Designing a minibinder against a bacterial TusA family sulfurtransferase

The target, a bacterial sulfurtransferase of the TusA family, has this sequence: MEKVRAVAVTLVDARGEICPYPLIMTQRAMTARAPGERLKVLVDYPMSVEDIPRWAEGAGHRVLRVEKIGNAEWEIEIEKV

The starting minibinder, 66 residues long, has this sequence: SREREILRFFRDNVDDIVDFFYDNIERGSEEDREIFRWYSREEVKRRYRRNPEALRLFFMFFLLRQ

Predicted starting complex, target first:
């Protein structure tokens, strides 16, 4: 059952949430990932832009990018290591 | 259960708990103050009413920093 594959990417949409839930949602989603898989996390709470990357790097994962995608909206892409 | 009672307390008292933090924010850490800076008090209440578990967890983190 092989497909032509990009790296598996899971969407975590945490827009509309407030601390500490964007971080908790990201942590829970990462637990379910295998090494090499990625999360794409959508947030609209500015503290998440600092909290989530800090947690991810402290946990040994790789933050691939943090990108503002709209007024007060950001996308954070993290690879499970 | 006690966990269910605690969550119900937060669900039933979101507005009062948020007002407590706003009234006492000058004593909180810089990180605590940032949480409430980006949204109006009413928007903060709206988000926590939708997810009272988030408020319960924030309250626990707040206490651990005191």

The site has two neighboring parts. One is the target's loop from G16 to P20, with Y21 just beyond it, which mainly meets binder helices 3 and 4. The other runs from target D44 and Y45 into a helix at P46 and M47, and mainly meets binder helix 2. All structures and outcomes here are model predictions, and none comes from an experiment. Substitutions are always in the binder, and each trial is compared with the parent sequence, the best design up to that point.

In helix 3, binder V44 rests on target I18. Binder R47 lies against target G16 and I18, hydrogen bonds to the E17 backbone and forms a salt bridge with D44. What does V44G/R47K do?

Computed binding goes down sharply, and the binder has no reliable placement. Glycine removes a nonpolar contact and may loosen the helix, while lysine changes the polar contacts on offer, but this trial cannot separate the two effects.

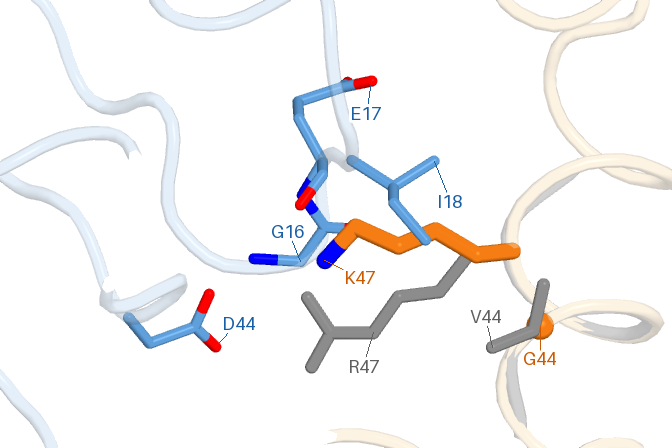
V44G/R47K is shown with target G16, E17, I18 and D44, with old side chains gray, new ones orange and target residues blue. In every panel, a dashed line is a polar contact in that particular model; the discussion ignores those that don't recur across predictions.

In helix 4, binder A54 touches target Y21, and binder F58 touches target C19. How does A54F/F58L fare?

The pair is computed to be strongly unfavorable, with no trustworthy complex to inspect. A phenyl ring may not fit where alanine meets the target, and leucine may cover the cysteine less well.

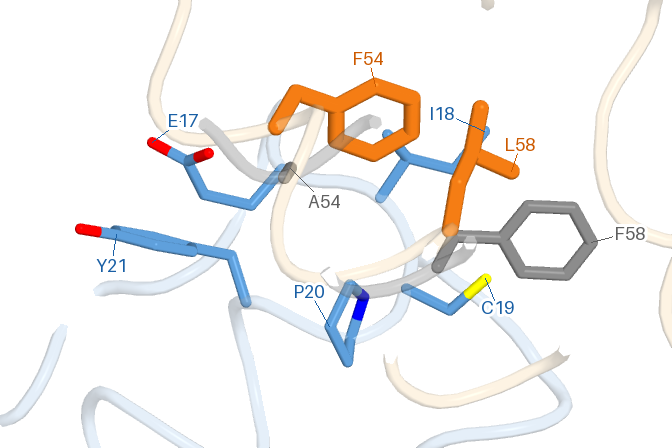
A54F/F58L is shown beside target residues E17 through Y21.

Binder R47 spans the target's G16 to I18 stretch and pairs with target D44. What happens with R47K alone?

Predicted binding is greatly reduced, and the bound arrangement becomes uncertain. Lysine keeps the positive charge, so charge alone is insufficient. The site probably needs the reach of arginine and its flat guanidinium group, which can donate hydrogen bonds to a backbone carbonyl and a carboxylate at once.

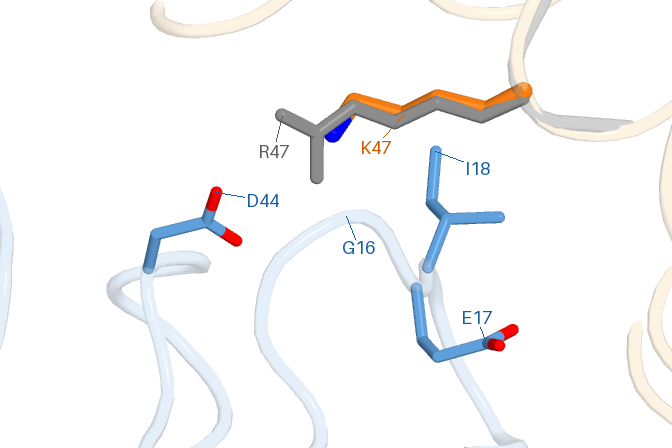
R47K is shown among target G16, E17, I18 and D44.

What follows from R47Q/A54T, which changes the binder's salt bridge partner for target D44 and its alanine against target Y21?

These substitutions are predicted to diminish binding severely, leaving no convincing docked structure. Glutamine can hydrogen bond but is shorter than arginine and neutral. Threonine branches close to the backbone and may add crowding.

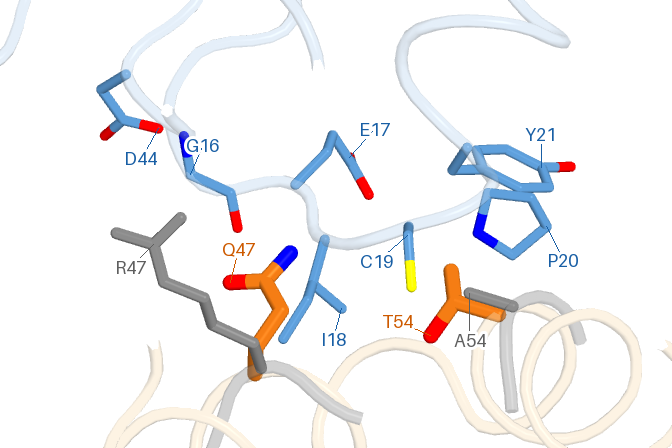
R47Q/A54T is shown with target G16 through Y21 and D44.

Next to binder R47, Y48 leans on target I18 and hydrogen bonds to the backbone of target C19. What is the effect of R47M/Y48R?

Computed binding drops steeply, and the binder's position is unresolved. Methionine cannot reproduce arginine's polar contacts. An arginine one step along the helix points in another direction, so it probably cannot stand in, and it also costs the tyrosine.

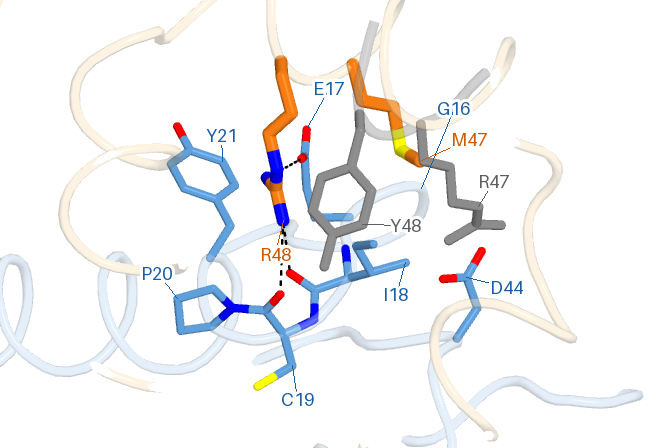
R47M/Y48R is shown with target G16 through Y21 and D44.

Binder V44 and A54 are small residues against target I18 and Y21, respectively. How does V44W/A54K compare with the parent sequence?

It is computed to be highly unfavorable, and no dependable contacts emerge. Both replacements are much larger, so either might hold the helices away from the target loop. The starting design remains the parent sequence.

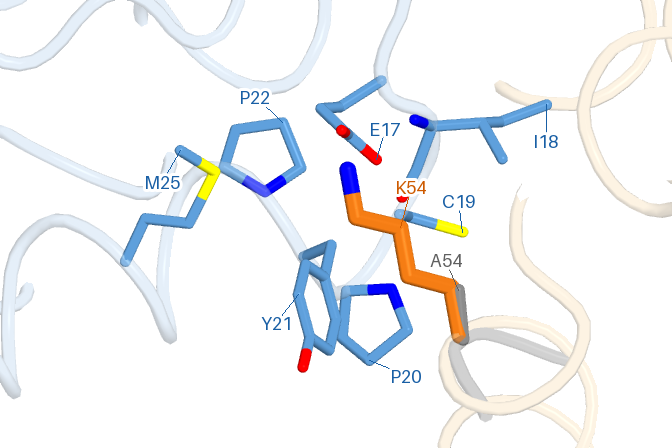
A54K is shown near target E17 through P22 and M25.

In helix 2, binder Y39 touches target Y45 and hydrogen bonds to the backbone of target D44. In helix 4, binder F61 sits on target P20. What does Y39L/F61M do?

Predicted binding is greatly improved, and this variant becomes the parent sequence. Binder L39 still meets target Y45, and binder M61 still meets target P20. The tyrosine's hydrogen bond is gone, as is one from binder N51 to target E17. Slimmer nonpolar side chains may let the surfaces settle together better, though the contacts do not show why, and neither substitution can be credited alone.

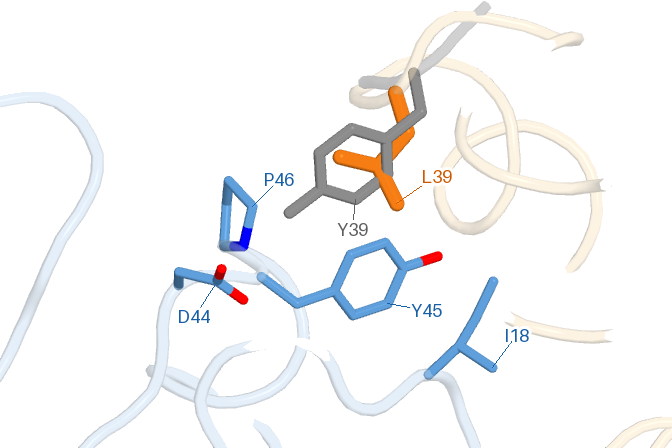
Y39L is shown with target I18, D44, Y45 and P46.

In this parent sequence, binder V44 contacts target I18, and E53 in binder helix 4 contacts target Y21. What comes of V44Y/E53W?

Computed binding goes far down, with no credible bound arrangement. Either ring may be too bulky for its place. Position 44 may favor a compact nonpolar side chain, but its glycine, tryptophan and tyrosine variants each come with a second substitution.

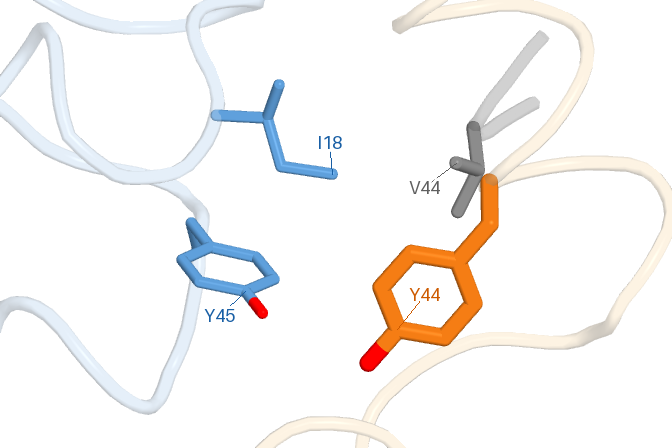
V44Y is shown beside target I18 and Y45.

Binder E31, in helix 2, lies against target M47, while L57, in binder helix 4, lies against target P20. Which way does E31V/L57Y move the prediction?

Predicted binding is reduced. Valine keeps the contact with target M47, tyrosine reaches target I24 as well as P20, and binder E53 gains a hydrogen bond to target Y21. These added contacts do not explain the decline, although valine's low preference for helices could contribute.

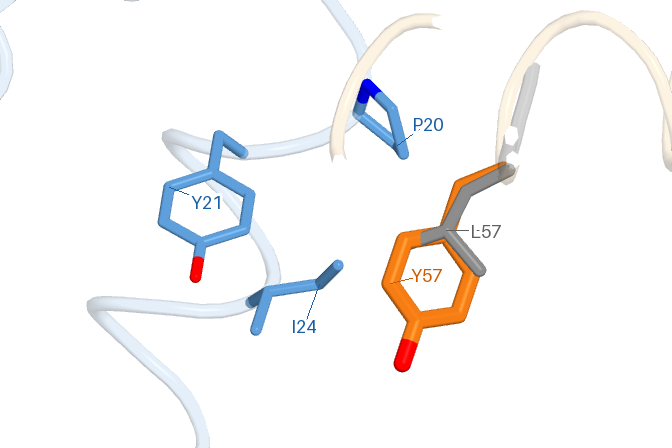
L57Y is shown with target P20, Y21 and I24.

Binder R47 still links the target's E17 backbone and D44 side chain. What does an aromatic residue do there, in R47Y?

The substitution is predicted to diminish binding greatly, and no well-defined complex results. Tyrosine offers a flat surface and a hydroxyl but cannot form a salt bridge. Together with the lysine result, this suggests that both shape and charge matter.

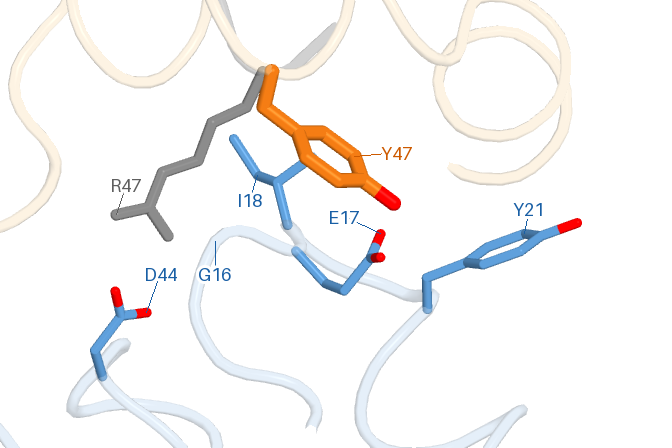
R47Y is shown with target G16, E17, I18, Y21 and D44.

How does the design respond to R47E/L57M, at the binder residues facing target D44 and P20?

The combination is computed to be very unfavorable, and the binder cannot be placed with confidence. Glutamate would put a negative charge near the target's aspartate, which probably repels it. Any effect of L57M is hidden by its partner.

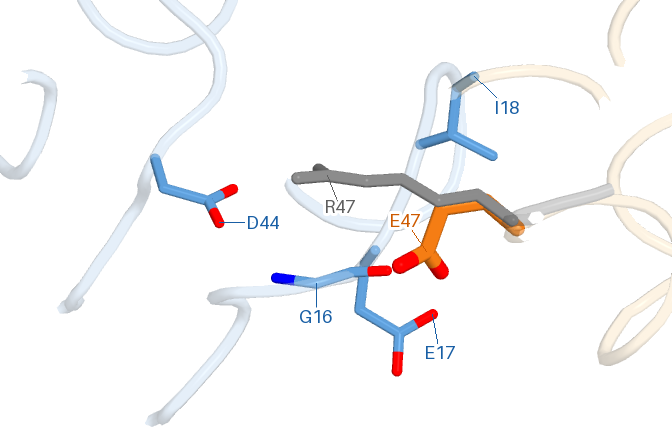
R47E is shown among target G16, E17, I18 and D44.

The binder glutamates E31 and E53 touch target M47 and Y21, respectively. What happens when E31M/E53V makes both nonpolar?

Computed binding falls a long way. With no reliable structure, contacts cannot explain the result. Valine may weaken helix 4 or fit poorly against the target's tyrosine, but the methionine could also be responsible.

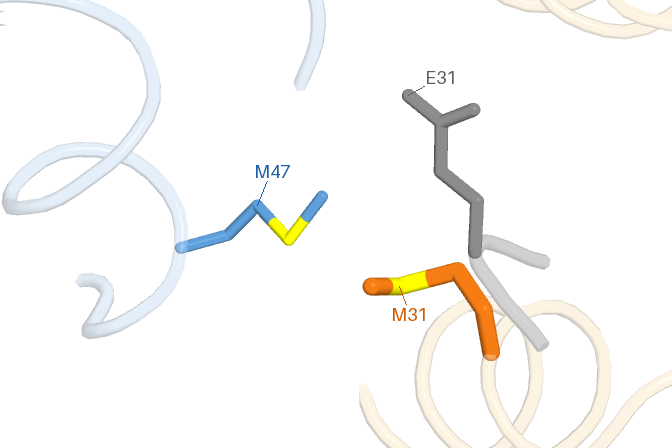
E31M is shown next to target M47.

Binder N51, in the loop before helix 4, touches target Y21, and binder F58 covers target C19. What is the result of N51F/F58L?

Predicted binding is much reduced, and the docking is again uncertain. F58L now appears in two unfavorable pairs, which hints that the ring matters, although a bulky residue in the loop could be costly by itself.

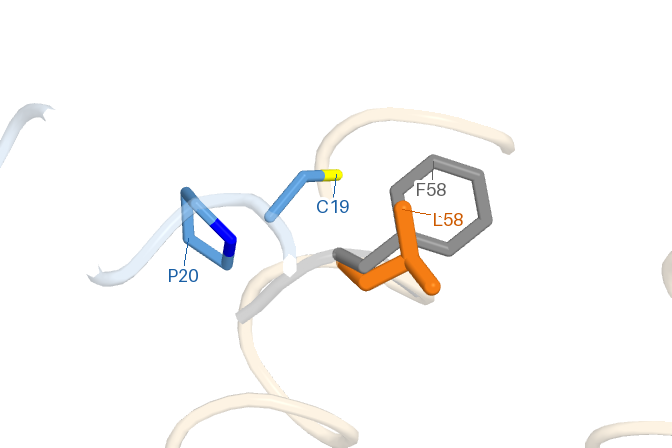
F58L is shown with target C19 and P20.

Binder E31 touches target M47, whereas L64, in binder helix 4, has no lasting contact with the target. What does E31W/L64R do?

It is predicted to boost binding strongly, and both substitutions enter the parent sequence. Binder W31 lies on target M47, while R64 makes no persistent contact. Binder E30 now touches target M47, and binder E34 gains contact with target P46 and a backbone-to-backbone hydrogen bond with M47. Binder V44 loses touch with target I18. The broad indole ring plausibly helps seat helix 2, though an indirect contribution from R64 cannot be excluded.

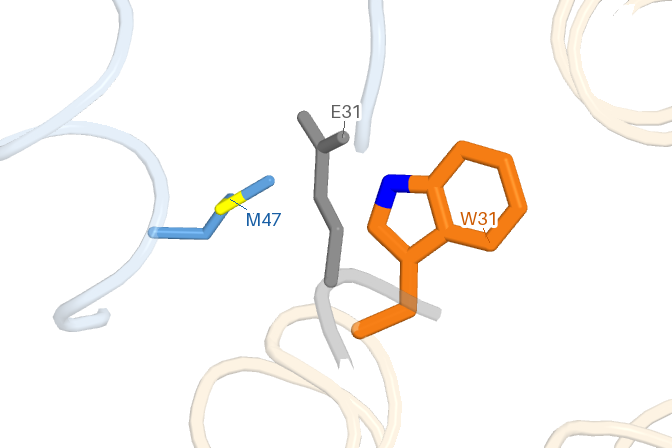
E31W is shown next to target M47.

Binder I35, in helix 2, contacts target C19, Y45 and M47, and binder F58 shares the cysteine. How does I35A/F58I fare?

Computed binding goes down markedly. Binder A35 only grazes target Y45, while I58 still reaches target C19. The contacts just gained by binder E30 and E34 disappear. Isoleucine at 35 probably fills the space between the two parts of the site and steadies helix 2, though losing the ring at 58 may also count.

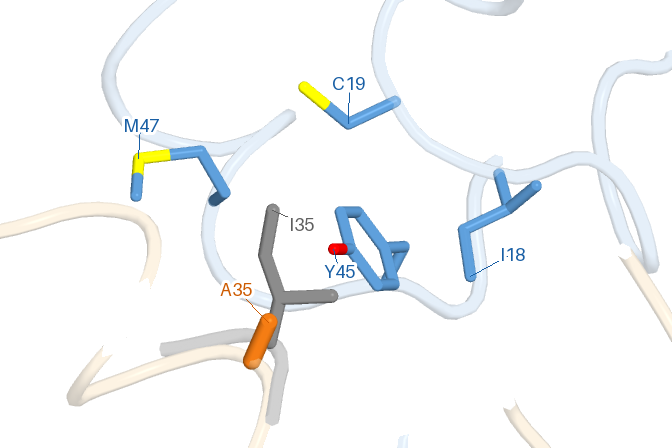
I35A is shown with target I18, C19, Y45 and M47.

In helix 2, binder E30 touches target M47 and forms a salt bridge with target R54. Binder N51 rests on target Y21. What follows from E30L/N51I?

The pair is computed to be strongly unfavorable. Binder L30 makes no sustained contact, and binder E34 loses its backbone hydrogen bond. Binder I51 stays on target Y21, and binder R50 gains a salt bridge with target E17. The cost may come from a looser helix 2, or from isoleucine suiting the loop less well than asparagine.

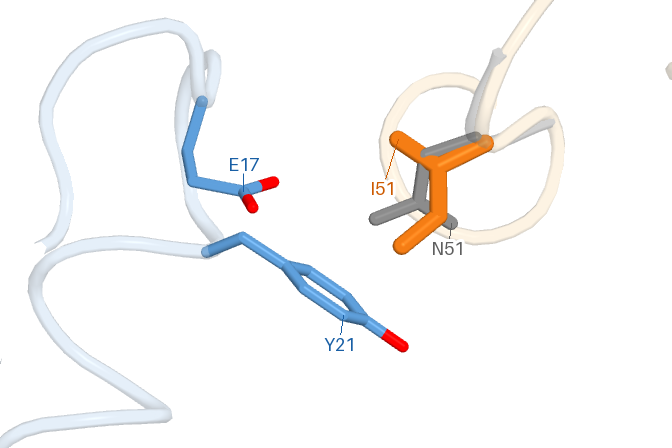
N51I is shown with target E17 and Y21.

Binder G28 sits in the loop before helix 2 and has no regular contact with the target. What is the effect of G28L?

Predicted binding is improved, and the substitution is carried forward. Leucine makes no steady contact either, but binder W31 now reaches target D51, binder W38 reaches target M47, and binder L39 reaches target I18. Meanwhile binder E30 leaves target M47, and E34 gives up its contact with target P46 and its backbone hydrogen bond. The effect seems indirect, perhaps because a less flexible loop repositions helix 2.

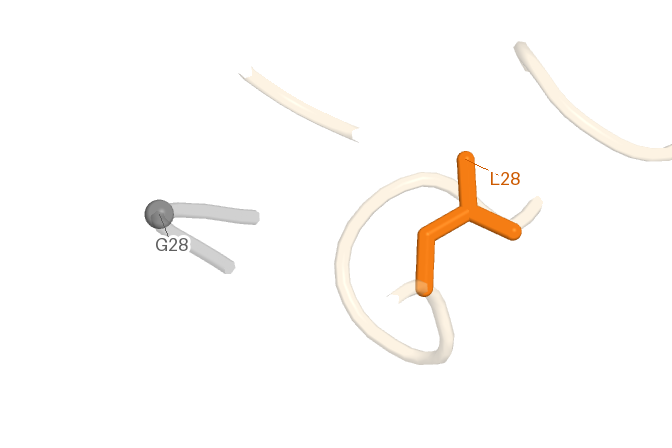
G28L is shown with no target residue near enough to be drawn.

Binder F36, in helix 2, only brushes target C19, while binder F58 sits against it. What does F36Y/F58R do?

These substitutions are predicted to diminish binding substantially. Binder Y36 has no stable contact, and R58 touches target C19 and P20. Binder Y48 loses its hydrogen bond to the target's C19 backbone, and binder M61 comes off target P20. A charged group in this nonpolar patch probably disturbs its neighbors, although F36Y may share the blame.

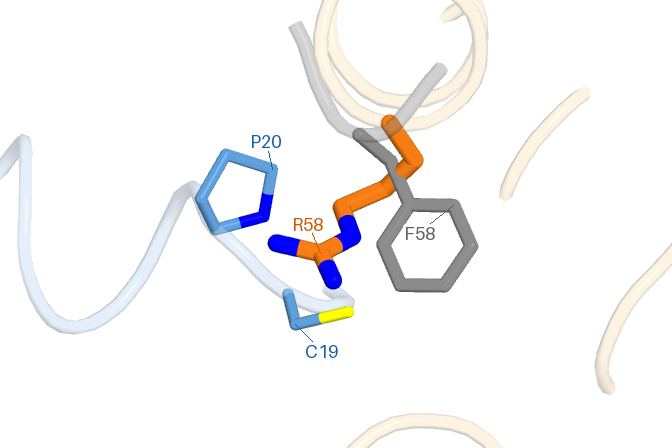
F58R is shown with target C19 and P20.

The best design overall carries G28L/E31W/Y39L/F61M/L64R. Its predicted binding is greatly improved over the start, and its interface is modelled with confidence. Its sequence is: SREREILRFFRDNVDDIVDFFYDNIERLSEWDREIFRWLSREEVKRRYRRNPEALRLFFMMFLRRQ

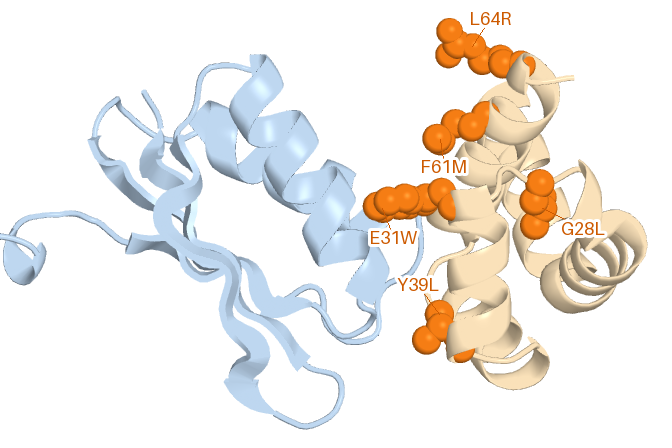
The whole final complex is shown with the target pale blue, the binder pale orange and the side chains that differ from the start as orange spheres.

Against this target, the predictions favor arginine at binder position 47, joining the target's E17 backbone to D44. Even lysine is a poor replacement. Beside it, the favored design keeps Y48 hydrogen bonded to the target's C19 backbone. Nonpolar binder residues surround these polar contacts: compact V44 on target I18, small A54 on Y21, aromatic F58 on C19, and L57 and M61 on P20. Binder N51 and E53 also flank target Y21. Apart from R47, the evidence for these positions comes from paired substitutions.

Along helix 2, the predictions favor a broad nonpolar face of binder W31, I35, W38 and L39 over target Y45, P46 and M47, with leucine in place of glycine at 28 in the preceding loop. They disfavor replacing binder R47 and, less certainly, adding bulk at 44 or 54, shrinking 35, giving up the ring at 58, or making 30, 51 and 53 nonpolar.